Designing a minibinder against the LexA repressor

LexA is the bacterial repressor of the SOS response to DNA damage. The target here comes from Roseiflexus sp., and the binder is a 70-residue protein with three helices.

Target sequence: MRSSDQLSARQRDILGFIEEFTQEHGYPPSIREIQDGLRISSTSVVAYNLRALESKGLIDRDGRVSRGIKIKNMTPMPLSRAQGGRVPLLGVITAGQPLPNPEDTSTTAVEMIEVPVDLAPPEKLQNVYALKVRGHSMIDALIDDGDIVLMRYQETADNGQMVAVRIEDDNAVTLKRFYREGDKVRLQPANVTMEPIYVDAARVHIQGRVVGVLRSMW

Starting binder: SFQALLREHLAEFNPKQQSDFLEVLMDLMQDAHDQGMSEEQFMAEFNALHEKMREFFEEEDRRERERRHH

The predicted pose of the binder on its target:
């Protein structure tokens, strides 16, 4: 049971980082230093959590001065050493739905999927979530019914990465390897015998990167 | 249902905001799992998170517009 005054694990990590940084340097960290030190994907996520900490009375912020963060009533809070290798299962992926499927209420929002440390260390699971595949909509990526797909939420991709992508004016999401070729993108199926799709880069919307697949052979 | 609300909530946000919202939502889901939060409690926290982030994004958007009208 969580009260409105309890800290999230990330909020505890942010407080611990501020405390440790301030003790080491004699001044508090900037938002960018918090982002970098905790490998948070955007400064907006840092700022949101700092606002939440401020509303809970755990920090004061003076936006008029550089490094204006002050921890109130400092009690040592250990950095969270969350068990490595767990990601939330956000739901089921079906045709046209890159995010949790609203039609599948059997998947709870709190279920966690363990990822073995040898497969992916905890630091590589930042911003990673799991989706269970239902149906055969991802078969051209060699991902089939019952597979669990590990996704990193991101809107850009490097060449060769497997991405969840939506093409403008098409409601369907597809998993393809992404290649930028000038003003066009080549979307390559995992099965190399299948023809690629060439689309104007402006019409391609990356919704996430596939970083792993877990398959039960039952 | 959670999935229907999630789709509705995400539709209110642009792609960057969707990414930020989902990262914070993953934090909530991790906490919910670790604390053994009931489904009812989780849904209350999920709806509260949406409201707080909408307000946060509106503040960010306002500040961005003010910088562009100098």
């Amino acid at each position: 049971m969580r009260s409105s005054d309890q800290l999230s694990a990330r909020q505890r990590d942010i407080l611990g980082f501020i405390e440790e940084f301030t003790q080491e340097h004699g001044y508090p960290p900037s938002i960018r230093e918090i982002q970098d030190g905790l490998r948070i994907s955007s400064t907006s996520v840092v700022a949101y959590n700092l606002r939440a900490l401020e509303s809970k009375g755990l920090i004061d912020r003076d936006g008029r001065v550089s490094r204006g963060i002050k921890i109130k009533n400092m009690t040592p809070m250990p950095l969270s050493r969350a068990q490595g290798g767990r990601v939330p299962l956000l739901g089921v992926i079906t045709a046209g739905q890159p995010l949790p499927n609203p039609e599948d209420t059997s998947t709870t929002a709190v279920e966690m999927i363990e990822v073995p440390v040898d497969l992916a260390p905890p630091e590589k699971l930042q911003n990673v979530y799991a989706l269970k595949v239902r149906g055969h909509s991802m078969i051209d990526a060699l991902i089939d019914d019952g597979d669990i797909v590990l996704m990193r939420y991101q809107e850009t991709a490097d060449n060769g990465q497997m991405v969840a992508v939506r093409i403008e004016d098409d409601n369907a999401v597809t998993l393809k390897r992404f290649y930028r070729e000038g003003d066009k993108v080549r979307l390559q199926p995992a099965n190399v015998t299948m023809e690629p799709i060439y689309v104007d880069a402006a019409r391609v919307h990356i919704q996430g990167r596939v970083v792993g697949v877990l398959r039960s052979m039952w | 249902s959670f999935q229907a609300l999630l789709r509705e909530h995400l539709a209110e946000f642009n792609p960057k905001q969707q990414s930020d919202f989902l990262e914070v939502l993953m934090d909530l889901m991790q906490d919910a799992h670790d604390q053994g939060m009931s489904e009812e409690q989780f849904m209350a926290e999920f709806n509260a998170l949406h409201e707080k982030m909408r307000e946060f994004f509106e503040e960010e958007d306002r500040r961005e517009r003010e910088r562009r009208h100098h």

The site includes a helical patch of the target, where positively charged Arg10 and polar Ser44 accompany the more hydrophobic Val45 and Tyr48. The starting binder meets it with its second and third helices. All structures and effects described here come from computational prediction, and none is measured.

Problem: What happens on changing the binder's alanine 4 to phenylalanine in helix 1 and alanine 32 to isoleucine in helix 2?

Solution: Predicted affinity falls sharply. Neither alanine has a steady target contact, and the mutant cannot be placed reliably, so contacts do not explain the loss.

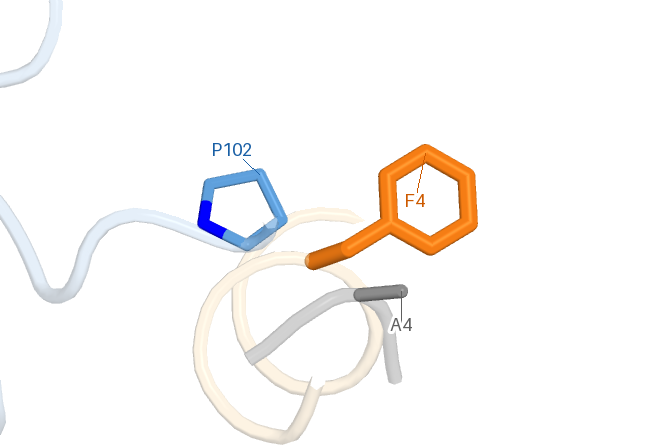
Alanine 4 to phenylalanine, overlaid on the earlier pose near target Pro102, with the old side chain gray, the new orange and the target blue. Only one of the repeated predictions is pictured each time, with dashes for its possible hydrogen bonds; the text follows the consensus of the predictions, so the two can differ.

Problem: What about glutamate 23 to histidine in helix 2, with glutamate 45 to glutamine in helix 3?

Solution: This mutant scores below the start. His23 keeps contact with target Ser41 and Val45 and reaches Asn127, but loses glutamate's salt bridge to Arg10. A ring may fit this spot poorly. Binder position 45 has no steady contact either way.

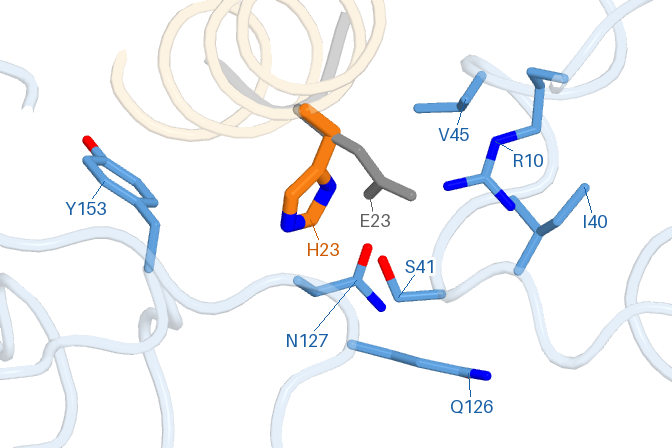
Glutamate 23 to histidine, with target Arg10, Ser41, Val45 and Asn127.

Problem: How do alanine 4 to valine and, in helix 3, phenylalanine 56 to glutamate fare?

Solution: They are predicted to be very harmful, leaving no dependable pose. Binder Phe56 lies against target Ser44, Ala47 and Tyr48, an uncharged surface that probably suits a ring better than a carboxylate.

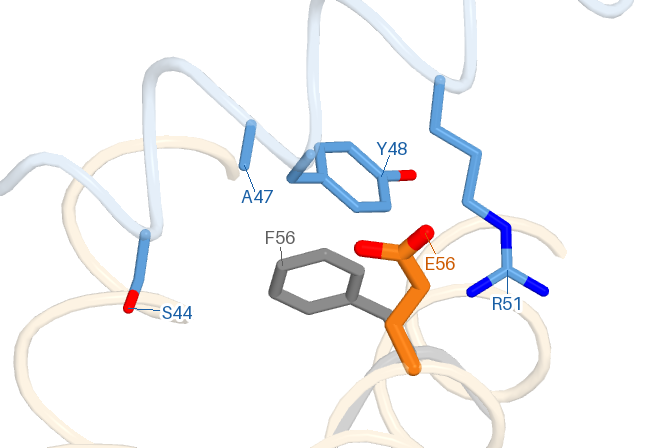
Phenylalanine 56 to glutamate, overlaid on the earlier pose beside target Ser44, Ala47 and Tyr48.

Problem: What follows from glutamine 3 to glutamate in helix 1 and valine 24 to glutamine in helix 2?

Solution: The mutant is a poorer predicted binder, with uncertain placement. Binder Gln3 has no steady contact, but Val24 rests on target Tyr48, where a longer, polar side chain may pack less well.

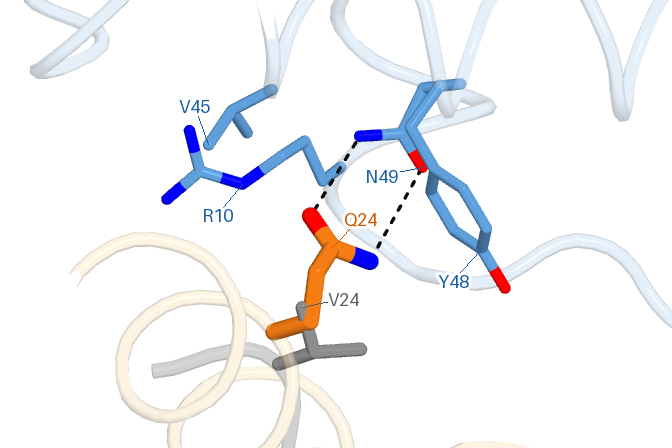
Valine 24 to glutamine, with target Val45 and Tyr48.

Problem: What about glutamate 23 to phenylalanine, with methionine 37 to glutamine in a loop?

Solution: Predicted affinity falls, and the pose becomes unclear. Phenylalanine cannot form Glu23's salt bridge to target Arg10, and its bulk may be awkward here. Binder Met37 has no steady contact to lose.

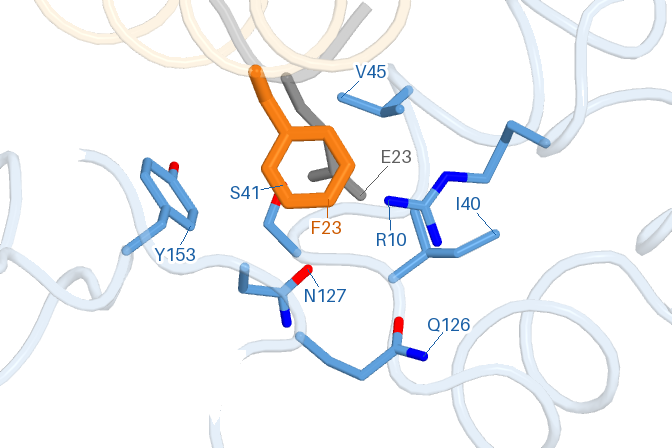
Glutamate 23 to phenylalanine, with target Arg10, Ser41 and Val45.

Problem: What do proline 15 to histidine in a loop and histidine 33 to tyrosine in helix 2 do?

Solution: Predicted affinity is essentially unchanged, so the start remains the best design so far. Where the old residues lack steady contacts, His15 meets target Tyr153 and Glu155, and Tyr33 meets target Arg86 and Met112. Extra contacts need not improve a design.

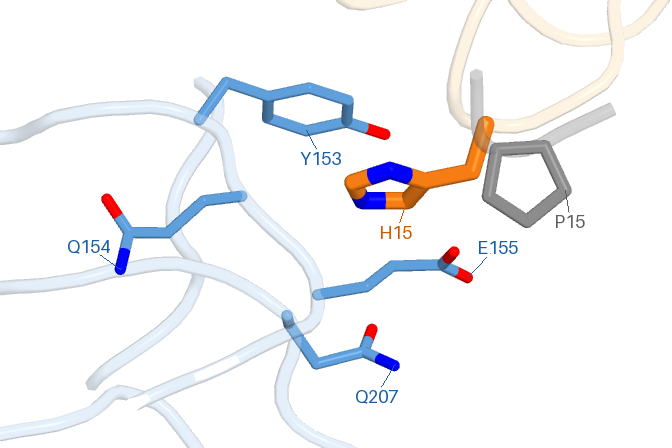
Proline 15 to histidine, with target Tyr153 and Glu155.

Problem: How about methionine 26 to glutamine in helix 2 and leucine 49 to methionine in helix 3?

Solution: The mutant scores above the start, and both substitutions are kept. Leu49 packs against target Tyr48, whereas Met49 only grazes it, and binder position 26 has no steady contact before or after. The binder shifts, but these contacts do not explain the gain.

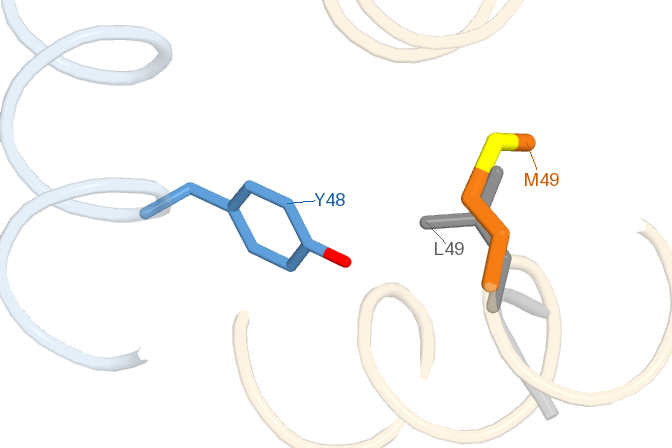
Leucine 49 to methionine, beside target Tyr48.

Problem: What comes of lysine 16 to glutamate in a loop, aspartate 20 to asparagine in helix 2, and phenylalanine 56 to tyrosine plus glutamate 59 to aspartate in helix 3?

Solution: Predicted affinity drops steeply, and no reliable pose emerges. Beforehand, Lys16 and Asp20 hydrogen-bond to target Ser44 and Ser42 respectively, Phe56 covers target Tyr48, and Glu59 brushes target Arg51. Any of the four changes could be responsible.

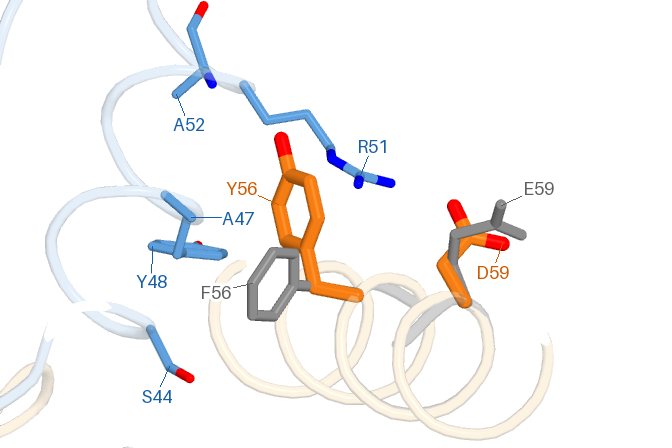
Phenylalanine 56 to tyrosine and glutamate 59 to aspartate, overlaid on the earlier pose near target Ser44, Tyr48 and Arg51.

Problem: And lysine 16 to threonine with glutamate 59 to tryptophan?

Solution: This pair scores below the best design so far. Trp59 lies against target Arg51, which glutamate hardly reaches, but the shorter Thr16 loses the hydrogen bond to target Ser44. The binder also moves, obscuring the cause.

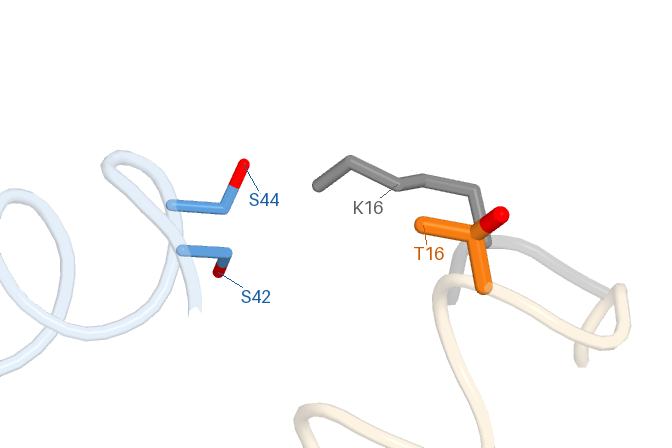
Lysine 16 to threonine, with target Ser42 and Ser44.

Problem: What happens with glutamine 18 to arginine, glutamate 23 to leucine and glutamine 30 to valine in helix 2, plus glutamate 39 to tyrosine in helix 3?

Solution: Predicted affinity rises, and all four carry forward. In a shifted pose, Leu23 gives up polar bonds to target Arg10 and Ser41 and nestles against Val45, Gln126 and Asn127. The other three positions previously lacked steady contacts. Now Arg18 forms a salt bridge with target Glu155 and leans on Tyr153, Val30 skims target Arg86 and Met112, and Tyr39 meets target Asp104. The new charge pair and hydrophobic packing may together outweigh the lost bonds.

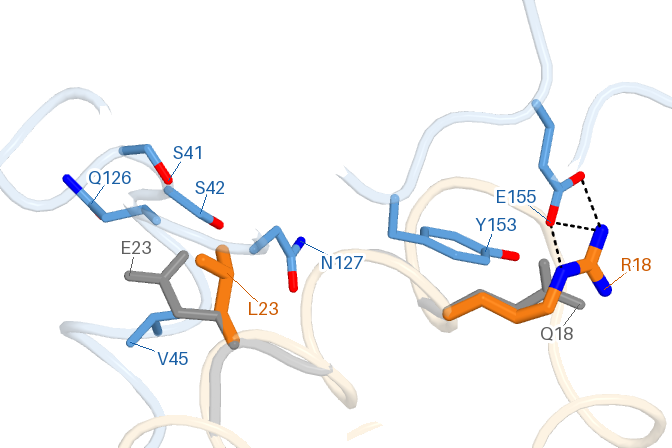
Glutamate 23 to leucine and glutamine 18 to arginine, with the old binder overlaid on the new pose near target Val45, Asn127 and Glu155.

Problem: What about serine 19 to proline and aspartate 31 to methionine, both in helix 2?

Solution: The mutant is a better predicted binder and becomes the best design so far. Pro19 loses serine's side-chain hydrogen bond to target Asn127 but keeps the backbone one. Met31 loses aspartate's bond to the target's Ala9 backbone and only brushes Gln6, Leu7 and Ser8. Elsewhere, binder Gln3 gains a hydrogen bond to the target's Leu90 backbone, while binder Lys16 releases target Ser44. Proline may stiffen the beginning of the helix, though its effect is not isolated.

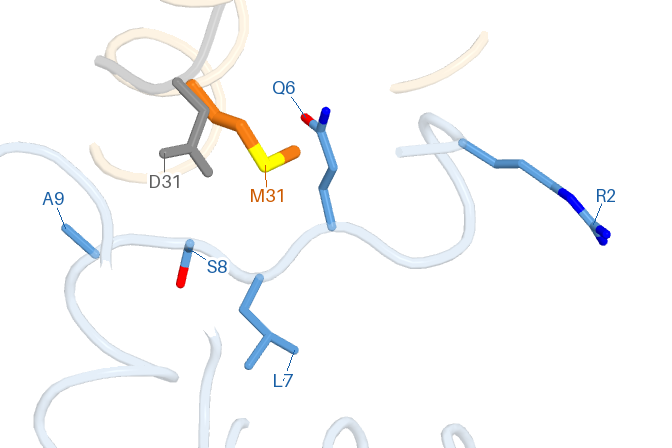
Aspartate 31 to methionine, with target Gln6, Leu7, Ser8 and Ala9.

Problem: How do arginine 7 to glutamine in helix 1, methionine 29 to valine in helix 2, methionine 37 to isoleucine and methionine 49 to tyrosine fare?

Solution: They score far below the best design so far, with no trustworthy pose. By now Met29 packs against target Pro88, Leu90 and Val110, and Met37 pairs backbones with target Ala109. Valine may be too short for that hydrophobic patch, although the other substitutions could contribute.

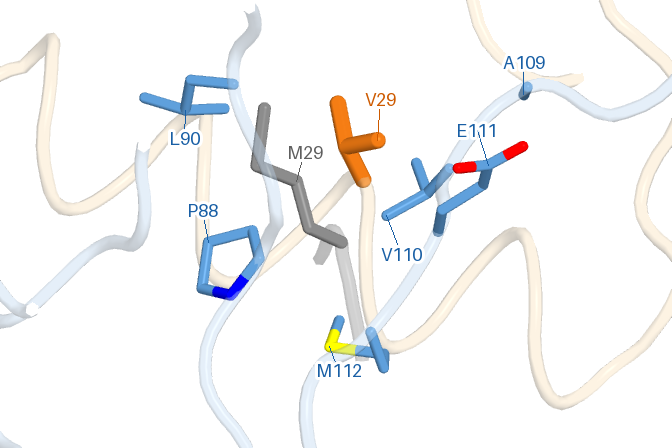
Methionine 29 to valine, overlaid on the earlier pose near target Pro88, Leu90 and Val110.

Problem: What follows from arginine 7 to glutamate with methionine 31 to leucine?

Solution: Predicted affinity falls. Glu7 removes a positive charge near target Arg166, which sounds favorable, but only grazes target Gln207. Leu31, like methionine, makes slight contact. Binder Gln3 loses its bond to target Leu90, which may contribute.

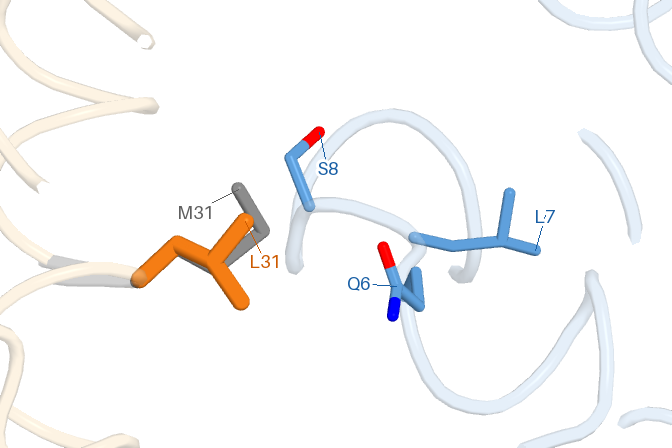
Methionine 31 to leucine, with target Gln6, Leu7 and Ser8.

Problem: What about leucine 23 to tyrosine with phenylalanine 56 to isoleucine?

Solution: This is a much poorer predicted binder. Tyr23 retains leucine's packing and adds hydrogen bonds to target Arg10 and Gln126, while Ile56 keeps phenylalanine's partners and adds target Arg51. Binder Gln3 again loses its hydrogen bond, but the contacts hardly explain so large a fall.

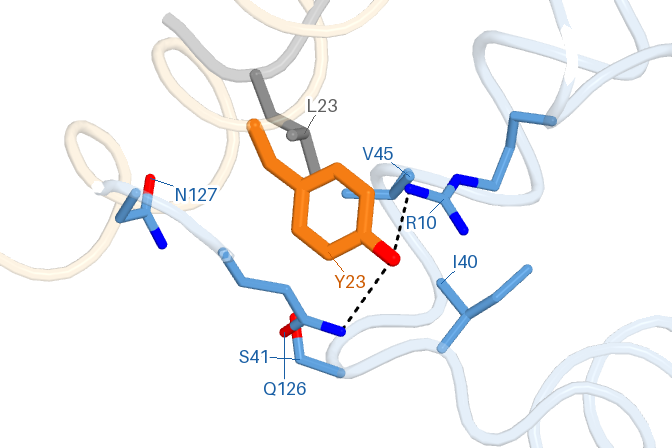
Leucine 23 to tyrosine, with target Arg10, Val45 and Gln126.

Problem: What do arginine 18 to glutamate and leucine 23 to valine do?

Solution: They are predicted to be very harmful, and the binder's placement is unresolved. Glu18 would face target Glu155 with a like charge, and the smaller Val23 may not span target Arg10, Val45 and Gln126.

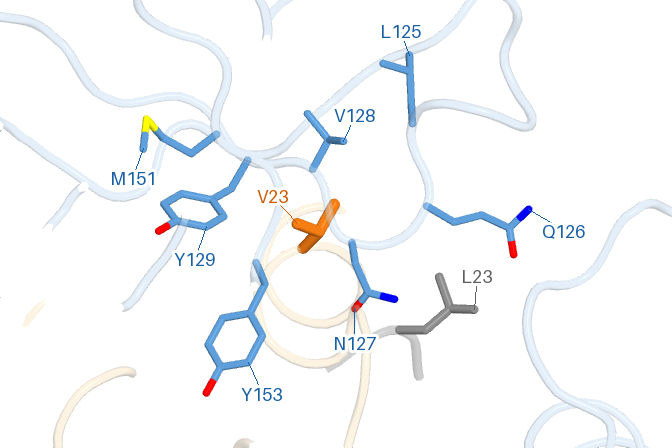
Leucine 23 to valine, overlaid on the earlier pose near target Gln126 and Asn127.

Problem: What happens with arginine 18 to glutamine, proline 19 to glycine, leucine 23 to glutamate and methionine 31 to aspartate?

Solution: Predicted affinity falls a long way. Glu23 and Asp31 recover their bonds to target Arg10, Ser41 and Ala9, but Gln18 loses the salt bridge to target Glu155, and flexible Gly19 scarcely reaches target Asn127. The restored polar contacts apparently cannot compensate.

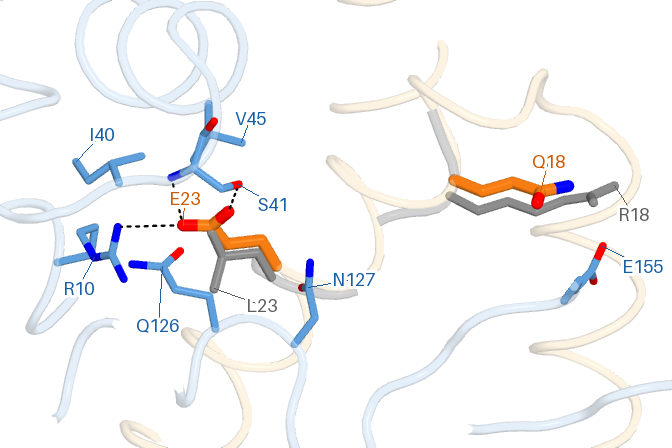
Leucine 23 to glutamate and arginine 18 to glutamine, with target Arg10, Ser41 and Glu155.

The best design overall carries Arg18, Pro19, Leu23, Gln26, Val30, Met31, Tyr39 and Met49, and its predicted affinity is far above that of the start.

Final binder: SFQALLREHLAEFNPKQRPDFLLVLQDLMVMAHDQGMSYEQFMAEFNAMHEKMREFFEEEDRRERERRHH

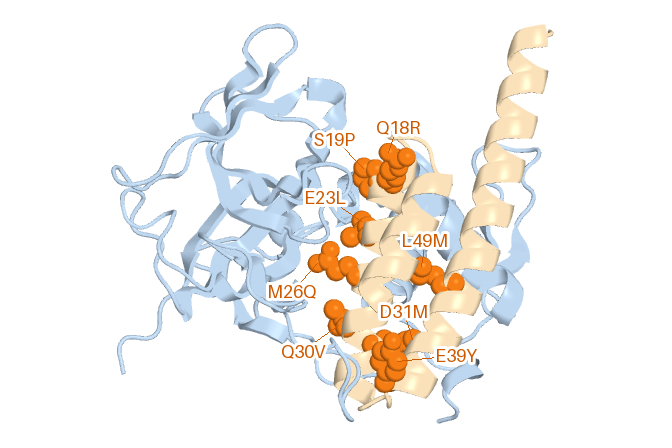
The final complex, with the target pale blue, the binder pale orange and side chains that differ from the start as orange spheres.

For this target, the predictions favor an interface carried mainly by helix 2. Its hydrophobic side chains provide packing: Leu23 on target Arg10, Val45 and Gln126, Leu22 on target Tyr153, and the long Met29 on target Pro88, Leu90 and Val110. Binder Val24 joins Met53 and the aromatic Phe56 of helix 3 around target Tyr48.

Complementary charges accompany this packing, with binder Arg18, Asp27 and Asp34 pairing with target Glu155, Arg10 and Arg86 respectively. Polar Gln3, Asp20, Gln26 and Glu60 on the binder supply hydrogen bonds, as does the backbone of Pro19.

The predictions argue against rings or valine at binder position 23, glutamine at 24, valine at 29, and replacing Arg18 or Phe56. Each of those substitutions comes with others, so these cautions are inferences. Above all, a longer list of contacts does not ensure higher predicted affinity.